Client: What surface does my nanobody cover on its target, an archaeal DUF5615 domain-containing protein?

Target: MKFKIDENLPFILKKLIEKEGNFEVDSVYYEGLAGITDIRLLEVCFKEKRILITLDTDFITTDQSHYGIIILRSRKQGKNAIRALFTDFLNNFTLEESKKKITIIEPTQIRIRND

Starting nanobody: EVQLVESGGGLVQPGGSLRLSCAASGRLPSNSDRAWYRQAPGKGRELVAGIALGDRTKYADSVKGRFTISRDNAKNTLYLQMNSLRPEDTAVYYCAATRMVTVLGVPFNEEDFDYWGQGTLVTVSS

Folding the sequences together gives this model.
């Protein structure tokens, strides 16, 4: 499975994903896609068969085709809060379960939309 | 477009029972989160009951033991069985839904719901 981490997310998430298994992870920032629109970002992810990982809650209501979207919704901004939130998700879910779904990870709940 | 239509409201005496229904149409997954909210005159809207994946439920303390939320996934219909009704249960009852499924936690925050019905009036009076 392949992932793309949005430009506003800490790079530690790449390491956390790679630790879970034989997953390929790239980054909007390191792929030279900084400033890309939401519509175009999701097009790139779909063409590459990548699950998008983002902070952007605008994706919650998208009807655009995708290969999976993981949305981290944290009240606290910062590397440690986002790392903790994602770590808690990994303790309860496999990354395979996010394929072709919209998954919203929040401090008190995890919600999904099957697409 | 998702639409929610409530029915089953009316006038009932204290101690009586009513069953509310909410029929959903449009692209709304049958296993996604549902809730009943109510708004009494002069008050804010409050959660009455919510239901999530695996029939995990949450009830307001004021209705616990008297109200039961349930659903029929085949009909995409949500129900609220209201027993031992009291005058303070008088309110407009709203059906709320989202395409999201809560798989961990049971918070049922009002902002988590994207679709709302027009409401059905329940009056509990002698």
């Amino acid at each position: 499975m392949k992932f793309k981490i949005d430009e506003n997310l800490p790079f530690i998430l790449k390491k956390l994903i790679e630790k879970e298994g034989n997953f390929e992870v790239d980054s909007v920032y390191y792929e030279g896609l900084a400033g890309i629109t939401d519509i175009r970002l999701l097009e790139v992810c779909f063409k590459e068969k990548r699950i998008l990982i983002t902070l952007d809650t605008d994706f919650i209501t998208t009807d655009q085709s995708h290969y999976g979207i993981i949305i981290l919704r944290s009240r606290k901004q910062g590397k440690n809060a986002i790392r903790a939130l994602f770590t808690d998700f990994l303790n309860n879910f496999t990354l395979e379960e996010s394929k072709k779904k919209i998954t919203i990870i929040e401090p008190t709940q995890i919600r999904i939309r099957n697409d | 477009e998702v639409q929610l239509v409530e029915s089953g409201g009316g006038l009932v005496q204290p101690g009586g029972s009513l069953r509310l229904s909410c029929a959903a149409s449009g692209r709304l997954p049958s296993n996604s989160d549902r809730a009943w909210y109510r708004q009494a005159p002069g008050k804010g809207r409050e959660l009455v009951a919510g239901i999530a994946l695996g029939d995990r439920t949450k009830y307001a303390d004021s209705v616990k033991g008297r109200f039961t939320i349930s659903r029929d996934n085949a009909k995409n219909t949500l129900y609220l069985q209201m027993n031992s009704l009291r005058p303070e249960d008088t309110a407009v009852y709203y059906c709320a839904a989202t395409r999201m499924v809560t798989v961990l936690g049971v918070p049922f925050n009002e902002e988590d719901f994207d679709y709302w019905g027009q409401g059905t009036l329940v009056t509990v009076s002698s």

Consultant: Mainly strands near the target's C-terminus, where CDR3 pairs backbone to backbone amid hydrophobic and charged side chains. Numbering is sequential along each chain. All structures and outcomes here are predictions, and experiments might disagree.

Client: The binder's Met100 lies against target Ile102, Ile104, Arg111, Ile112 and Arg113, while Gly105 grazes target Thr108 and Gln109. Would glutamate in place of Met100 and glutamine in place of Gly105 hurt its grip?

Consultant: Yes, predicted binding weakens sharply, and no reliable pose emerges. Burying a charge among isoleucines is probably costly, though either change could be responsible.

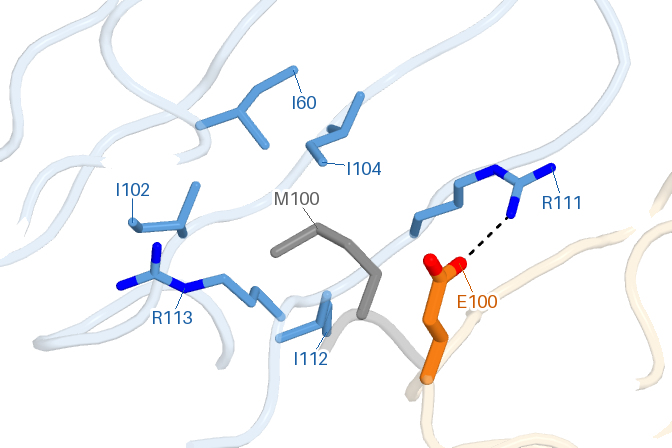
Glutamate (new, orange) in place of Met100 (old, gray), with target residues in blue, including Ile102, Ile104 and Ile112. The close-ups each come from a single predicted structure, whose polar contacts are dashed; some don't hold up in repeat predictions, and the text doesn't count them.

Client: Is binding diminished with phenylalanine in place of that Met100 and isoleucine in place of Val101, whose backbone pairs with target Ile112?

Consultant: No, it is predicted to be enhanced, making this the current lead. Phe100 keeps methionine's contacts and reaches target Ile60, while Ile101 preserves the pairing. The ring plausibly fills the hydrophobic patch better, but neither change is isolated.

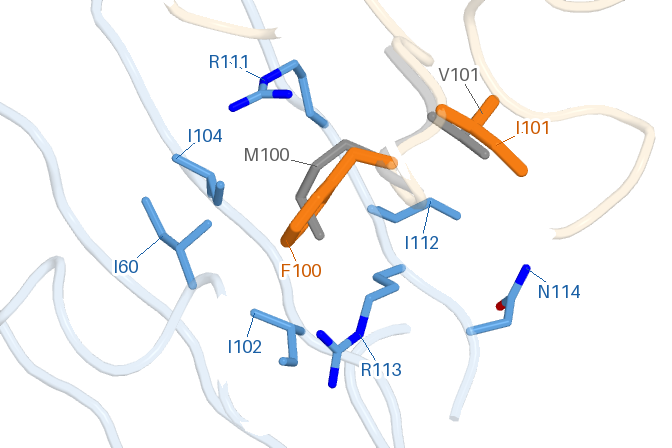
Phenylalanine in place of Met100 and isoleucine in place of Val101, with target Ile60, Ile102, Ile104 and Ile112.

Client: Binder Leu104 touches target Asn92 and Ile110, and Val106 skims target Thr108 and Gln109. Does isoleucine in place of Leu104, with leucine in place of Val106, improve binding?

Consultant: No, modelled binding stays about the same, so the lead stands. Binder Ile104 adds target Phe93 and Pro107 settles against target Gln109, while Leu106 has no lasting contact. These small shifts may cancel.

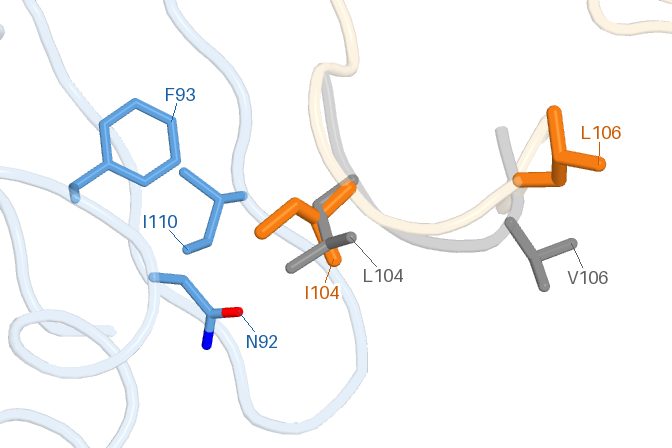
Isoleucine in place of Leu104 and leucine in place of Val106, with target Asn92, Phe93 and Ile110.

Client: Binder Asp112 salt-bridges target Arg111 and hydrogen-bonds to Gln109, close to Glu106. Binder Pro107 brushes that Gln109. Would serine in place of Pro107 and tyrosine in place of Asp112 hurt?

Consultant: Yes, binding is expected to weaken. Ser107 gains a backbone hydrogen bond with target Gln109, Tyr112 bonds to target Arg73 and Glu106, and salt bridges form elsewhere. Apparently these don't make up for the aspartate's bridge.

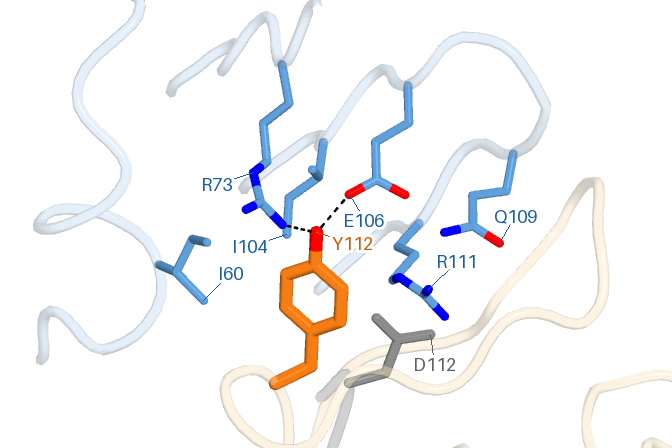
Tyrosine in place of Asp112, with target Arg73, Glu106 and Arg111.

Client: Is binding diminished with tyrosine in place of the bridging Asp112 and leucine in place of the peripheral Val106?

Consultant: Yes, the prediction is weaker. Leu106 makes no stable contact, and Tyr112 hydrogen-bonds to target Glu106 and Gln109. The lost charge is again the likely cost.

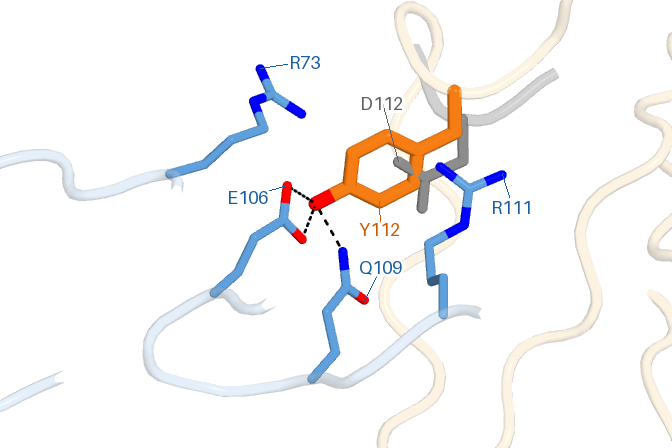
Tyrosine in place of Asp112, with target Glu106, Gln109 and Arg111.

Client: Binder Arg99 salt-bridges target Asp63 and rests against Arg113. Does serine in place of Arg99, with threonine in place of the lightly touching Gly105, help?

Consultant: No, computed binding is far worse, with no dependable pose. Losing the bridge, losing glycine's flexibility, or both could explain it.

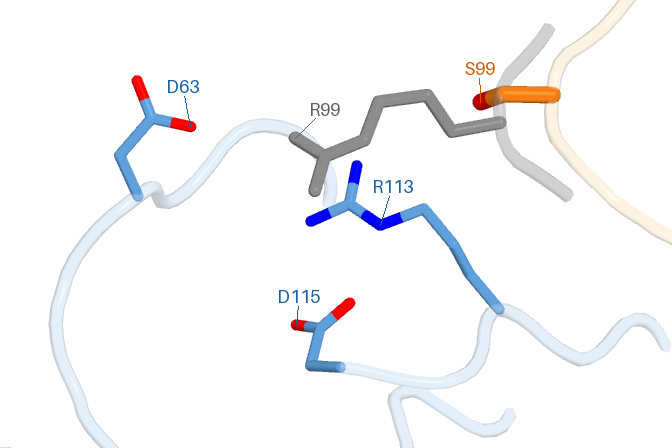
Serine in place of Arg99, with target Asp63, Arg113 and Asp115.

Client: Would tyrosine in place of Asp112, the partner of target Arg111, hurt by itself?

Consultant: Yes, it weakens predicted binding. Tyrosine still touches target Arg111 and bonds to Glu106 and Gln109, suggesting that neutral contacts cannot replace the charge pair.

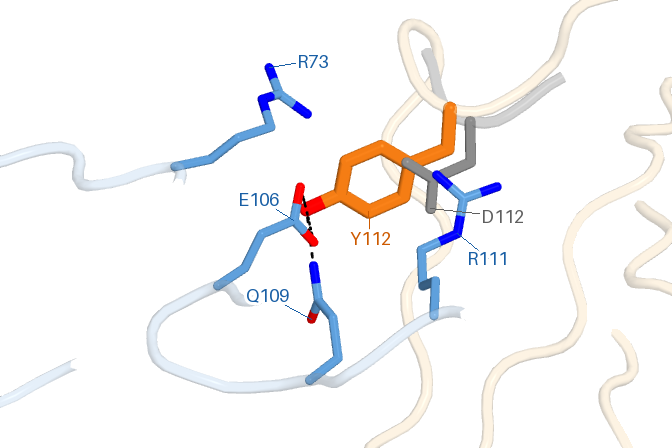
Tyrosine in place of Asp112, with target Arg73, Glu106, Gln109 and Arg111.

Client: Arg27, in CDR1, has no regular target contact. Is binding diminished with glycine in its place and leucine in place of Gly105, beside target Thr108?

Consultant: Yes, greatly, in the prediction. Gly27 stays uninvolved and Leu105 presses against target Thr108, but binder Leu104 loses its backbone bond to target Ile110. A side chain at 105 may distort the loop, though the CDR1 change could contribute.

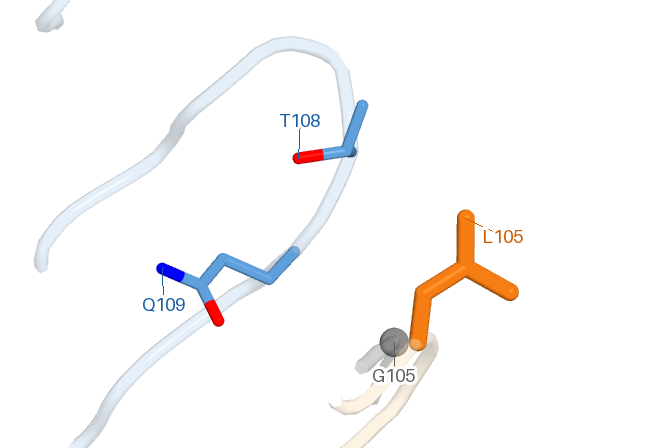
Leucine in place of Gly105, with target Thr108 and Gln109.

Client: Does leucine in place of the salt-bridging Asp112 bind better?

Consultant: No, it is modelled to bind worse. Leucine leans on target Arg111 without the bridge or hydrogen bonds, so hydrophobic contact seems a poor substitute.

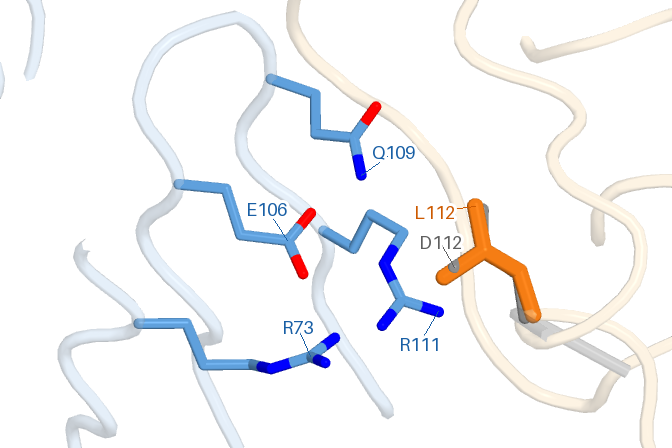
Leucine in place of Asp112, with target Gln109 and Arg111.

Client: Binder Val103 nestles among target Phe93, Ile110 and Ile112, pairing with Ile110's backbone. Would phenylalanine in place of Val103 and tryptophan in place of Asp112 loosen the grip?

Consultant: Yes, predicted binding falls steeply, leaving no credible pose. Beyond the lost charge, either large ring may crowd the interface.

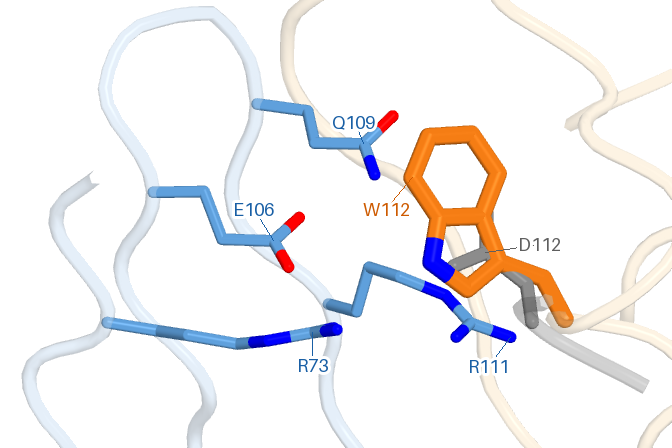
Tryptophan in place of Asp112, with target Arg73, Glu106 and Arg111.

Client: Is binding diminished with isoleucine in place of Leu104, on target Asn92 and Ile110, and serine in place of Pro107, near target Gln109?

Consultant: No, it is enhanced in the model, and this becomes the current lead. Binder Ile104 adds target Phe93, Ser107 hydrogen-bonds to target Thr108, and Asp112 gains a bridge to target Arg73. Neither change brings a gain in its earlier pairing, so they may work together.

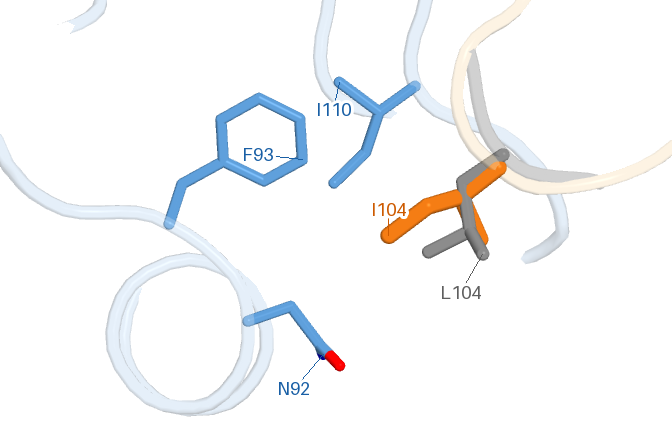
Isoleucine in place of Leu104, with target Asn92, Phe93 and Ile110.

Client: Binder Arg99 now lies against target Arg113 without the Asp63 bridge. Does phenylalanine in place of Arg99, with threonine in place of that new Ile104, improve things?

Consultant: No, expected binding drops. Phe99 still touches target Arg113. Thr104 hydrogen-bonds to target Ile110 and touches Phe93, but loses packing against Asn92 and Ile110. Reduced hydrophobic contact may matter, as may losing arginine.

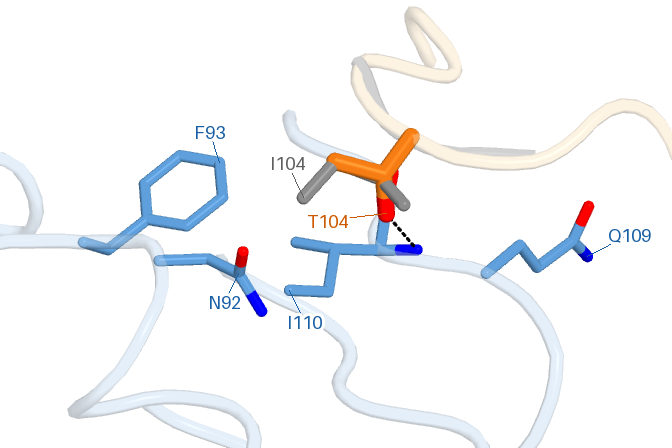
Threonine in place of binder Ile104, with target Asn92, Phe93 and Ile110.

Client: Would leucine in place of Val106, which now has no persistent target contact, hurt?

Consultant: No, it improves predicted binding and joins the current lead. Leu106 has no persistent contact either, so the contacts don't explain the gain.

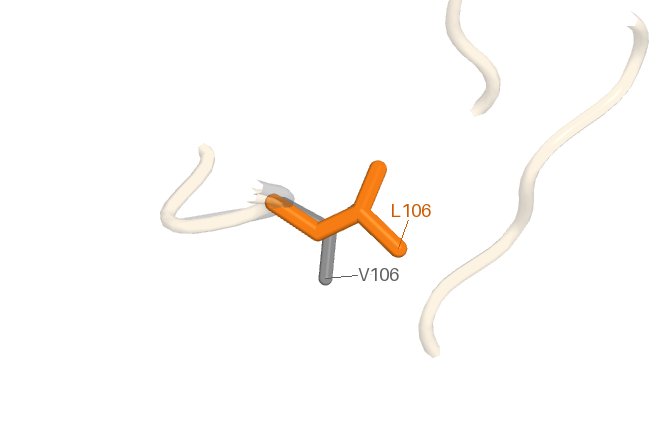
Leucine in place of Val106, with no target residue near enough to draw.

Client: Binder Asn109 grazes target Gln109, and Asp112 bridges target Arg73 and Arg111. Is binding diminished with aspartate in place of Asn109 and tyrosine in place of Asp112?

Consultant: Yes, computed binding is diminished. Tyr112 bonds to target Arg73 and Glu106, while binder Asp109 bridges target Arg111 but sits near the like-charged Glu106. Relocating the charge apparently doesn't compensate.

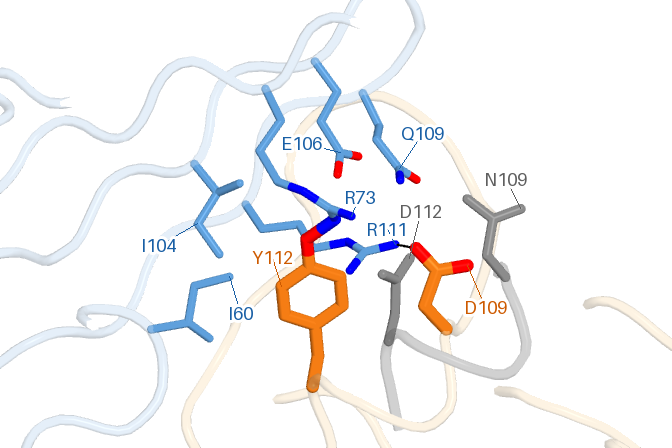
Tyrosine in place of Asp112 and aspartate in place of Asn109, with target Arg73, Glu106 and Arg111.

Client: Does tyrosine in place of that Asp112 help alongside methionine in place of Phe113, which has no firm target contact?

Consultant: No, predicted binding is worse. Met113 stays uninvolved, and Tyr112 bonds to target Glu106 and Gln109. The missing salt bridges probably account for it.

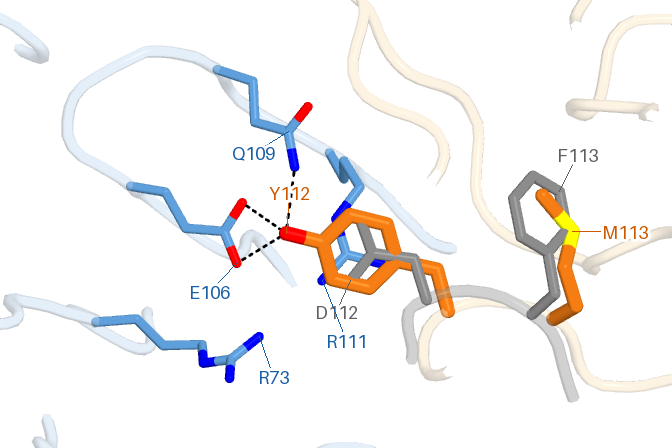
Tyrosine in place of Asp112 and methionine in place of Phe113, with target Arg73 and Arg111.

Client: Would serine in place of Thr98 and aspartate in place of Asn109 hurt? The originals only brush target Arg111 and Gln109, respectively.

Consultant: No, binding is expected to hold steady, so the lead stands. Ser98 hydrogen-bonds to target Arg111, Arg99 regains target Asp63, and Asp109 only skims target Gln109. The new polar contacts may merely replace bonds to water.

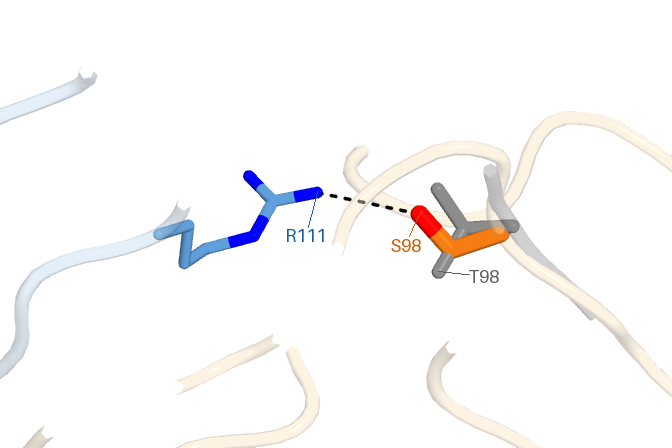
Serine in place of Thr98, with target Arg111.

Client: Which design is best overall?

Consultant: The one carrying Phe100, Ile101, Ile104, Leu106 and Ser107. It is predicted to bind far better than the start, with a confidently modelled interface.

Final nanobody: EVQLVESGGGLVQPGGSLRLSCAASGRLPSNSDRAWYRQAPGKGRELVAGIALGDRTKYADSVKGRFTISRDNAKNTLYLQMNSLRPEDTAVYYCAATRFITVIGLSFNEEDFDYWGQGTLVTVSS

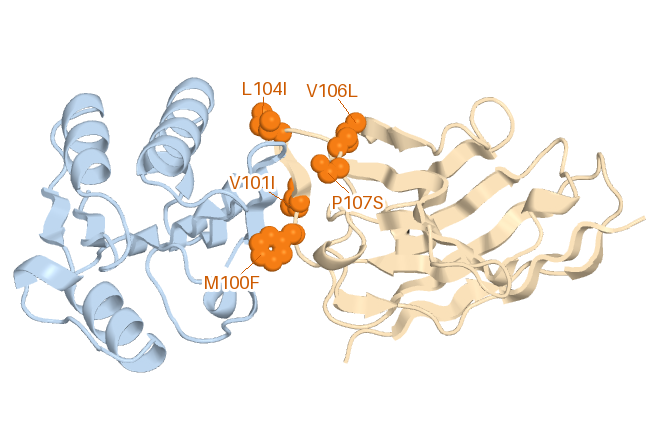
The final complex, with the target pale blue, the binder pale orange and changed side chains as orange spheres.

Client: What does this target want from a binder?

Consultant: The predictions favor backbone pairing from binder positions 101, 103 and 104 to target Ile112 and Ile110, supported by hydrophobic side chains: phenylalanine at 100 on the isoleucine patch, and valine at 103 and isoleucine at 104 by target Phe93. They favor aspartate at binder 112, facing target Arg73 and Arg111, where tyrosine or leucine alone costs predicted binding. Leu106 helps in a loop already carrying Ile104 and Ser107.

They argue against replacing binder Gly105 or Arg99, adding negative charge at 100, enlarging 103 or making 104 polar, though each of those warnings rests on paired changes.